# Fitting a minibinder to an Agrococcus TfoX domain protein

The binder covers a patch of methionine and aromatic side chains on the strands and loops of a TfoX N-terminal domain-containing protein from Agrococcus. Lysines border this patch, and the target's positively charged tail lies alongside.

Target sequence: MPNRPETLERILAALDPLPIRLQSMFGEHALYCDDRIFAFVCDDTLLLKLVPEAAELTEPLARGEAYPGSKPYGIVEVDRLGDVDWLHETVQTIAATQVPKPRKPSAARSAKPGR

Starting binder, 71 residues: MKRYLLVPKYEYNGKPIVLFFEVTEEELDFVLDDFLPEIFSHVDMKVFVYELSDDGKSYEYIGEYYYPKEQ

Structure prediction before any mutation:
């Protein structure tokens, strides 16, 4: 199911004023902080990337998979969005472990046979 | 606007898994280069790529990508 705009608005409001970028894909979203990936939103659910550096911060979260057999992510329940200090510390900790991936302009791509 | 069908194929708990993602041409590079390798970095995966016809009723195979698992 595509993410509802109300869900995205709630998540973005909780993350304000962090420098967040959304990347949409088939109605779901990847979230970047300073162009560094830290989460996905799938089926109206915020899923935080699990990294060793944030293990104590994410330890209380239930685990979920976006798809069968994908990596586990930490599920952020709606009530935790109100814990702004925890949320911001956790997001910044995760993003700091990642290589920045700035938004690329749209480009034609051909998938070549036998890659 | 062109659309594509991406068909990832991998194993999970010894069972073959096949997924289907319909993406626009604007999403294609992000999904192939960033999304799939991020969430499936722990498995060996092959992704078959098809271009959808304008009416969405047929597919043309145009290629495949192999994503070896990291580690």
């Amino acid at each position: 199911m595509p993410n509802r705009p109300e869900t995205l608005e709630r998540i973005l409001a909780a993350l304000d004023p962090l420098p967040i970028r959304l990347q949409s894909m088939f109605g779901e979203h990847a979230l970047y902080c300073d162009d560094r990936i830290f989460a996905f939103v799938c089926d109206d659910t915020l899923l935080l990337k699990l990294v060793p550096e944030a293990a104590e911060l994410t330890e209380p979260l239930a685990r979920g998979e976006a798809y069968p057999g994908s990596k586990p992510y930490g599920i952020v329940e709606v009530d935790r969005l109100g814990d702004v200090d925890w949320l911001h510390e956790t997001v910044q900790t995760i993003a700091a472990t990642q290589v920045p991936k700035p938004r690329k302009p749209s480009a034609a791509r051909s998938a070549k046979p036998g890659r | 606007m062109k659309r594509y069908l991406l068909v990832p194929k991998y194993e999970y708990n010894g069972k073959p898994i096949v997924l289907f993602f319909e993406v626009t041409e604007e999403e294609l590079d992000f999904v192939l280069d960033d999304f799939l390798p991020e969430i499936f970095s722990h498995v060996d995966m092959k992704v078959f790529v098809y271009e959808l016809s304008d009416d969405g009723k047929s597919y043309e195979y145009i290629g495949e990508y192999y994503y070896p698992k990291e580690q």

All structures and outcomes here are computed rather than measured, with each effect judged by comparing predicted interfaces. Each round makes substitutions in the running best, initially the starting binder, and only improvements carry forward.

## Round 1: Gly63 to Tyr

Does Gly63 to Tyr weaken or strengthen binding? Neither; predicted binding is steady. On binder strand 4, glycine grazes target Pro113, and tyrosine merely brushes target Ala111 and Lys112. The added ring seems to find little to hold.

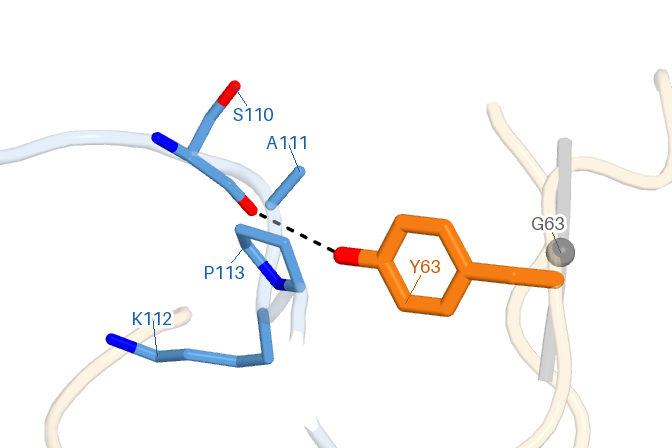
Gly63 to Tyr, with the old residue gray, the new one orange, and target Ala111, Lys112 and Pro113 blue. Dashes in these pictures mark polar contacts in a single prediction; only those that persist from model to model count as bonds in the text.

## Round 2: Phe21 to Val, Asp34 to Asn, Ile62 to Phe

Is the variant with Phe21 to Val, Asp34 to Asn and Ile62 to Phe an improvement over the running best? No, it's a predicted step backward. On strand 2, the smaller Val21 keeps target Phe26 but loses target Tyr67. In the helix, neutral Asn34 gives up the salt bridge to target Lys101, while position 62 shifts from target Ala111 to Arg109. Either loss could matter.

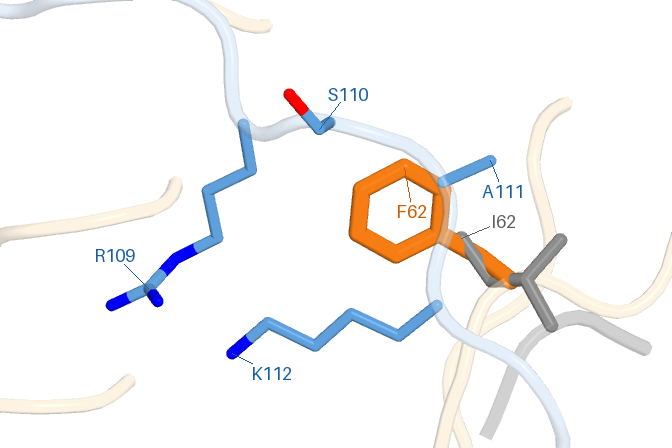
Ile62 to Phe, with target Arg109 through Lys112.

## Round 3: Phe21 to Arg, Ile62 to Val, Tyr65 to Glu

Would adopting Phe21 to Arg, Ile62 to Val and Tyr65 to Glu improve our hit? No, a setback is predicted. Arg21 still meets target Phe26 and Tyr67 and adds a salt bridge to target Glu28. Position 62 moves to target Lys112. Glu65 forms a salt bridge with target Arg109 but loses tyrosine's packing against target Arg109 and Arg115. The new charge pairs may not repay the loss of aromatic rings.

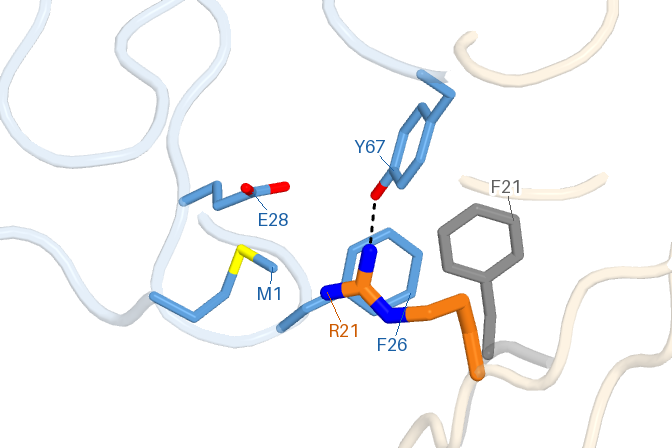
Phe21 to Arg, with target Phe26, Glu28 and Tyr67.

## Round 4: Phe35 to Tyr

Is this binder improved by Phe35 to Tyr? It appears not; predicted binding hardly changes. This helix position loses target Tyr67 but stays against target Met25, Phe26 and Phe40, suggesting that either ring covers the hydrophobic patch adequately.

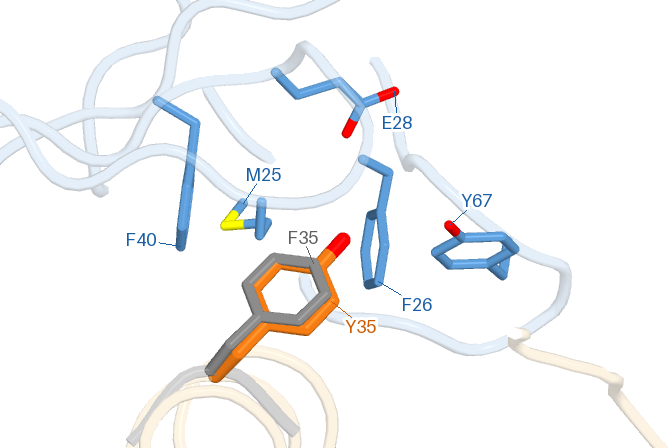
Phe35 to Tyr, with target Met25, Phe26, Phe40 and Tyr67.

## Round 5: Glu38 to Trp, Ile62 to Asp, Tyr65 to Glu

Is the interaction likely to be reinforced by Glu38 to Trp, Ile62 to Asp and Tyr65 to Glu? No, it is predicted to be badly undermined. Helix residue Glu38 forms salt bridges with target Lys49 and Lys71 and a hydrogen bond with target Tyr73. Tryptophan packs there but supplies none of these. Asp62 pairs with target Lys112, while Glu65 has no lasting partner. Losing Glu38's polar network is a plausible cause, though it is not tested alone.

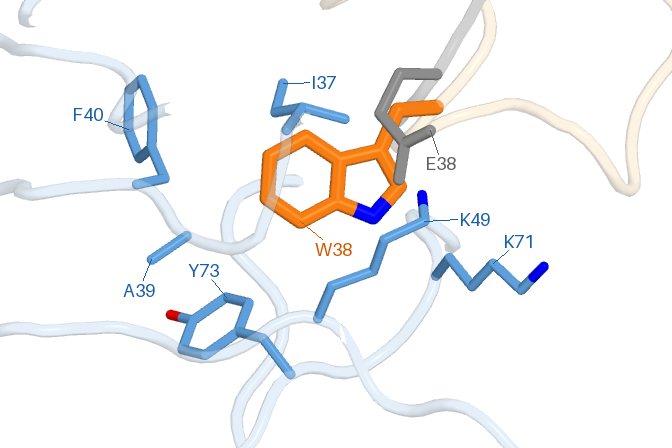
Glu38 to Trp, with target Phe40, Lys49, Lys71 and Tyr73.

## Round 6: His42 to Ser

Does His42 to Ser weaken or strengthen binding? It strengthens predicted binding, and Ser42 joins the running best. In the loop after the binder's helix, histidine rests against target Ser70 and Lys71 and hydrogen-bonds to the backbone of target Gly69. Serine sheds the packing, keeps that bond and adds one to the backbone of target Lys71. A small hydroxyl side chain probably fits this target loop more easily.

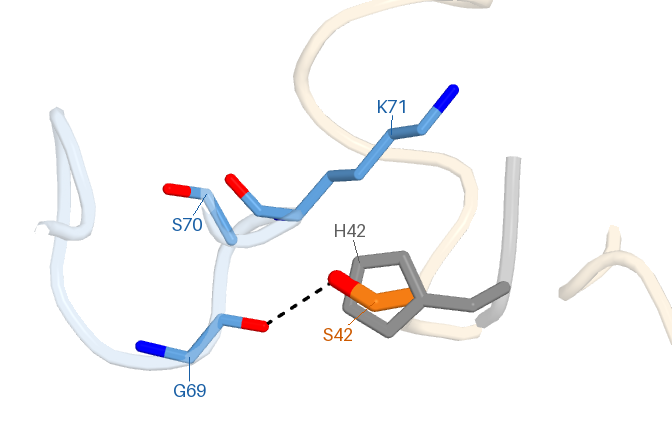
His42 to Ser, with target Gly69, Ser70 and Lys71.

## Round 7: Glu60 to Asn, Glu64 to Thr, Tyr65 to Glu

Is the variant with Glu60 to Asn, Glu64 to Thr and Tyr65 to Glu an improvement? No, it's a computed step backward. Position 60 has no stable target contact either way. Position 64 loses its backbone hydrogen bond to target Gly114, and position 65 loses a hydrogen bond to target Arg109 and packing against target Pro113 and Arg115. Strand 4 seems to loosen from the target's tail.

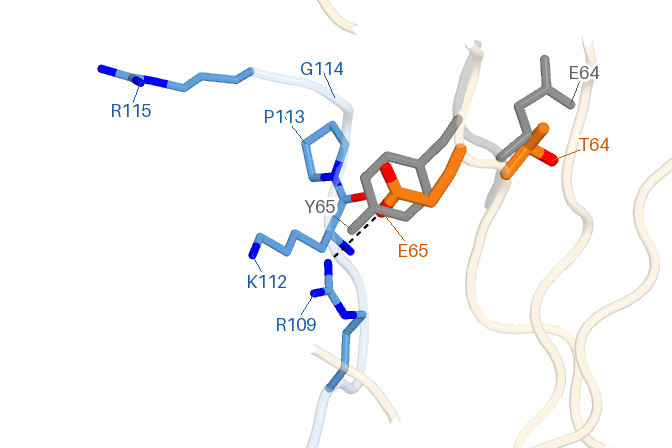
Tyr65 to Glu and Glu64 to Thr, with target Arg109, Pro113, Gly114 and Arg115.

## Round 8: Tyr10 to Asn, Ile17 to Glu, Asp34 to Thr

Would adopting Tyr10 to Asn, Ile17 to Glu and Asp34 to Thr improve our hit? No, the prediction is a setback. On strands 1 and 2, Tyr10 hydrogen-bonds to the backbone of target Pro68 and Ile17 grazes that proline; neither replacement stays in touch. Thr34 loses the salt bridge to target Lys101, as Asn34 does, hinting that this charge is useful.

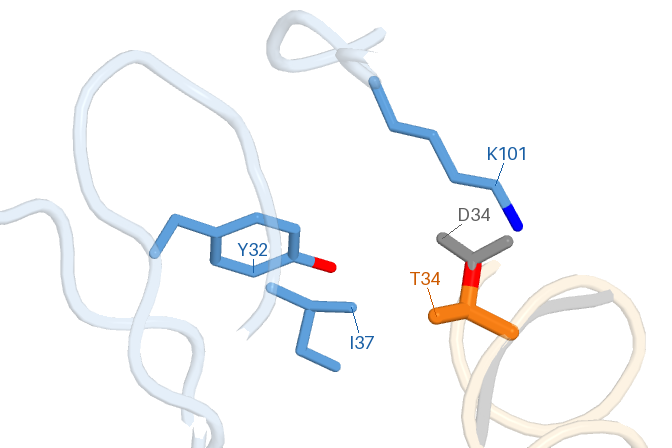
Asp34 to Thr, with target Tyr32, Ile37 and Lys101.

## Round 9: Asp29 to Glu

Is this binder improved by Asp29 to Glu? It appears not; modelled binding stays level. This helix position trades a salt bridge with target Arg109 for one with target Lys104, apparently an even exchange.

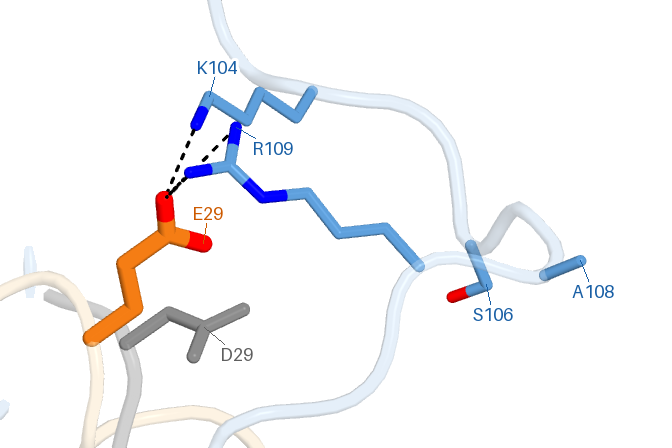
Asp29 to Glu, with target Lys104 and Arg109.

## Round 10: Glu26 to Asp, Ile39 to Met, Glu60 to Asn

Is the interaction likely to be reinforced by Glu26 to Asp, Ile39 to Met and Glu60 to Asn? Yes, reinforcement is predicted, and all three enter the running best. In the helix, Met39 keeps isoleucine's contacts with target Phe40, Tyr67 and Tyr73 and also reaches target Ala66 and Ser70. Asp26 only skims target Ser106, and Asn60 has no steady partner, so the longer, flexible methionine is the likeliest contributor.

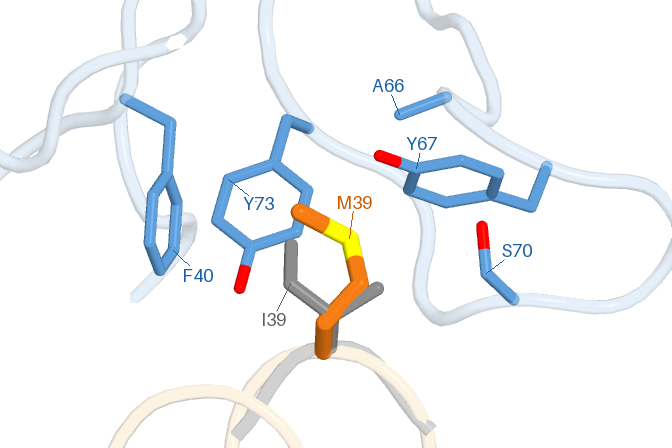
Ile39 to Met, with target Phe40, Ala66, Tyr67, Ser70 and Tyr73.

## Round 11: Met39 to Leu

Does Met39 to Leu weaken or strengthen binding? It weakens predicted binding. Leucine keeps the aromatic neighbours but misses target Ala66 and Ser70, and binder Ser42 loses its hydrogen bonds to the target backbone. Leucine and isoleucine are both hydrophobic but branched, so methionine's advantage probably lies in shape and reach.

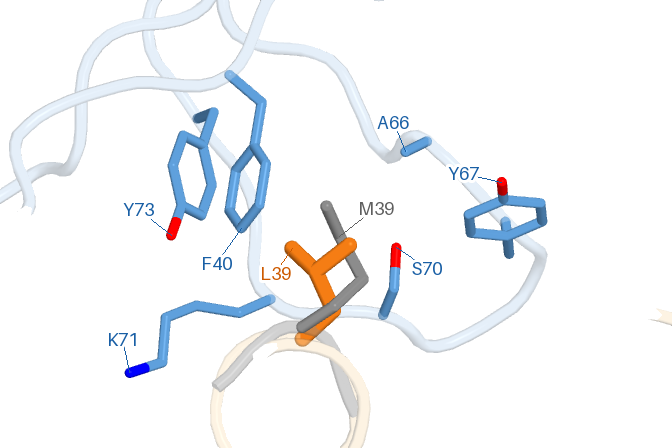
Met39 to Leu, with target Phe40, Ala66, Tyr67, Ser70 and Tyr73.

## Round 12: Ile17 to Thr, Phe40 to Ser, Tyr65 to Ile

Is the variant with Ile17 to Thr, Phe40 to Ser and Tyr65 to Ile an improvement? No, it's a large predicted step backward. Thr17 lets go of target Pro68. The binder's own Phe40, in the helix, lies against target Tyr67 and Ser70, and serine holds neither. Ile65 keeps target Pro113, so uncovering the loop around target Tyr67 is the more likely cause.

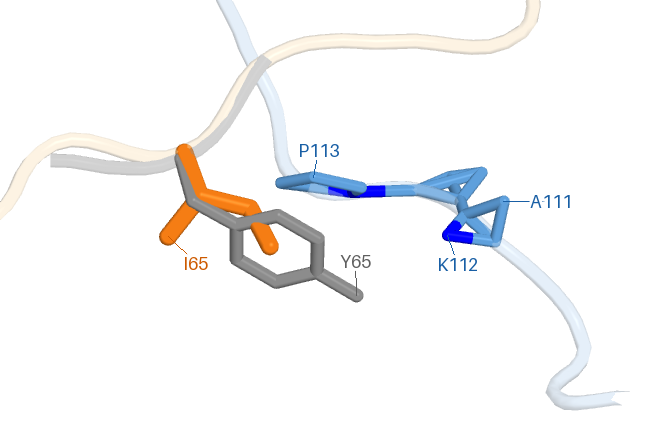
Tyr65 to Ile, with target Ala111, Lys112 and Pro113.

## Round 13: Tyr10 to Phe, Phe30 to Gln, Met39 to Gly

Would adopting Tyr10 to Phe, Phe30 to Gln and Met39 to Gly improve our hit? No, a severe setback is predicted. Phe10 lacks the hydroxyl that bonds to target Pro68. In the helix, Gln30 hydrogen-bonds to target Gln23 but abandons target Met25, Ala30 and Tyr32. Gly39 retains only its backbone bond to target Lys71. The combined loss of hydrophobic packing probably explains much of the drop.

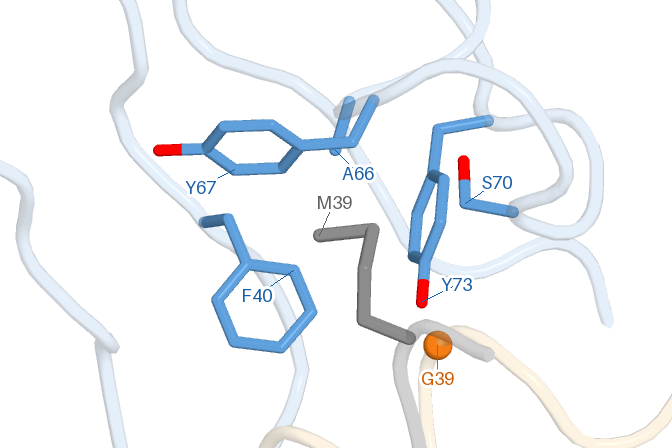
Met39 to Gly, with target Phe40, Tyr67 and Tyr73.

## Round 14: Asp26 to Ser, Glu27 to Phe, Glu64 to Leu

Is this binder improved by Asp26 to Ser, Glu27 to Phe and Glu64 to Leu? It appears not; predicted binding worsens. Positions 26 and 64 make only glancing contact before and after. The clearer change is at helix position 27, where glutamate lies against target Met25 and hydrogen-bonds to the backbone of target Phe26. Phenylalanine does neither.

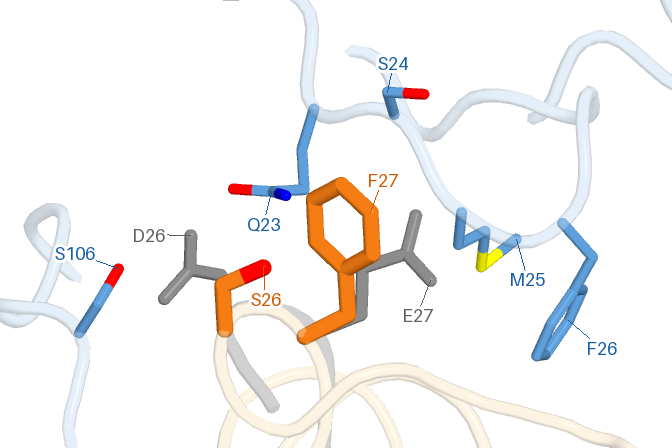
Glu27 to Phe and Asp26 to Ser, with target Gln23 through Phe26 and Ser106.

## Round 15: Tyr65 to Arg

Is the interaction likely to be reinforced by Tyr65 to Arg? No, it is expected to stay as it is. Position 65 leaves target Pro113, and binder Asp29 parts from target Arg109. These tail contacts seem dispensable in this design, a caution against blaming position 65 alone for earlier setbacks.

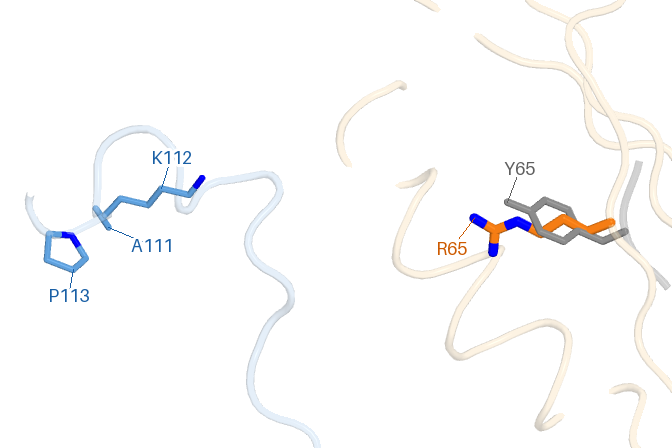
Tyr65 to Arg, with target Ala111, Lys112 and Pro113.

## Round 16: Leu19 to Val, Glu27 to Asp, Phe35 to Val

Do Leu19 to Val, Glu27 to Asp and Phe35 to Val weaken or strengthen binding? They greatly weaken predicted binding. On strand 2, Val19 still touches target Tyr67. Asp27 leaves target Met25 and Phe26 for a salt bridge with target Arg103, and Val35 loses target Phe26 and Tyr67. Both shortened helix side chains seem to fall short of their former partners.

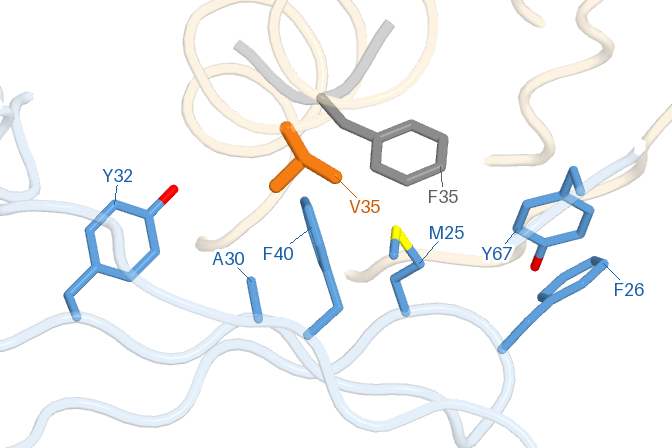
Phe35 to Val, with target Met25, Phe26, Phe40 and Tyr67.

## The final design

The overall best comes from round 10 and carries Glu26 to Asp, Ile39 to Met, His42 to Ser and Glu60 to Asn. It is predicted to bind far better than the start, with a confidently modelled interface.

Final sequence: MKRYLLVPKYEYNGKPIVLFFEVTEDELDFVLDDFLPEMFSSVDMKVFVYELSDDGKSYNYIGEYYYPKEQ

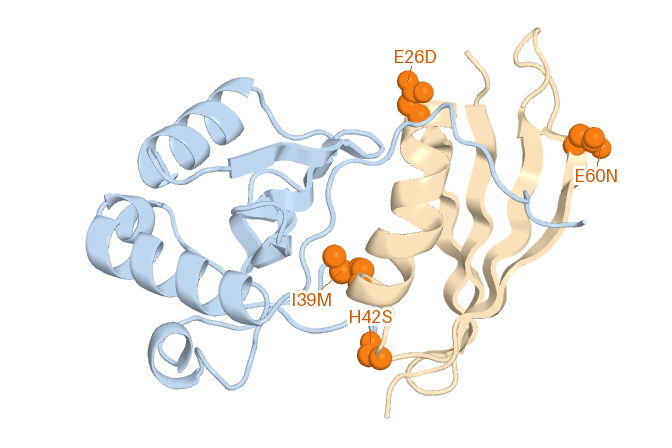
The final complex, with the target pale blue, the binder pale orange and the substituted side chains as orange spheres.

## What this target wants

The predictions favor a binder helix that covers target Met25, Phe26, Phe40 and Tyr67 with large hydrophobic side chains: phenylalanine at binder positions 30 and 40, phenylalanine or tyrosine at 35, and methionine at 39, supported by Phe21 and Ile17 on strand 2.

Around this core, they favor binder Ser42, Tyr10 and Glu27 for hydrogen bonds to the target backbone, and binder Glu38 and Asp34 opposite target lysines. The preferences at 39 and 42, and the tolerance for tyrosine at 35, rest on single substitutions; the others are inferred from combined changes.

The predictions disfavor shrinking core side chains, placing a branched residue at 39, or replacing well-paired glutamates with aromatic bulk. Single substitutions facing the far end of the target's tail, at binder positions 29, 63 and 65, make little predicted difference.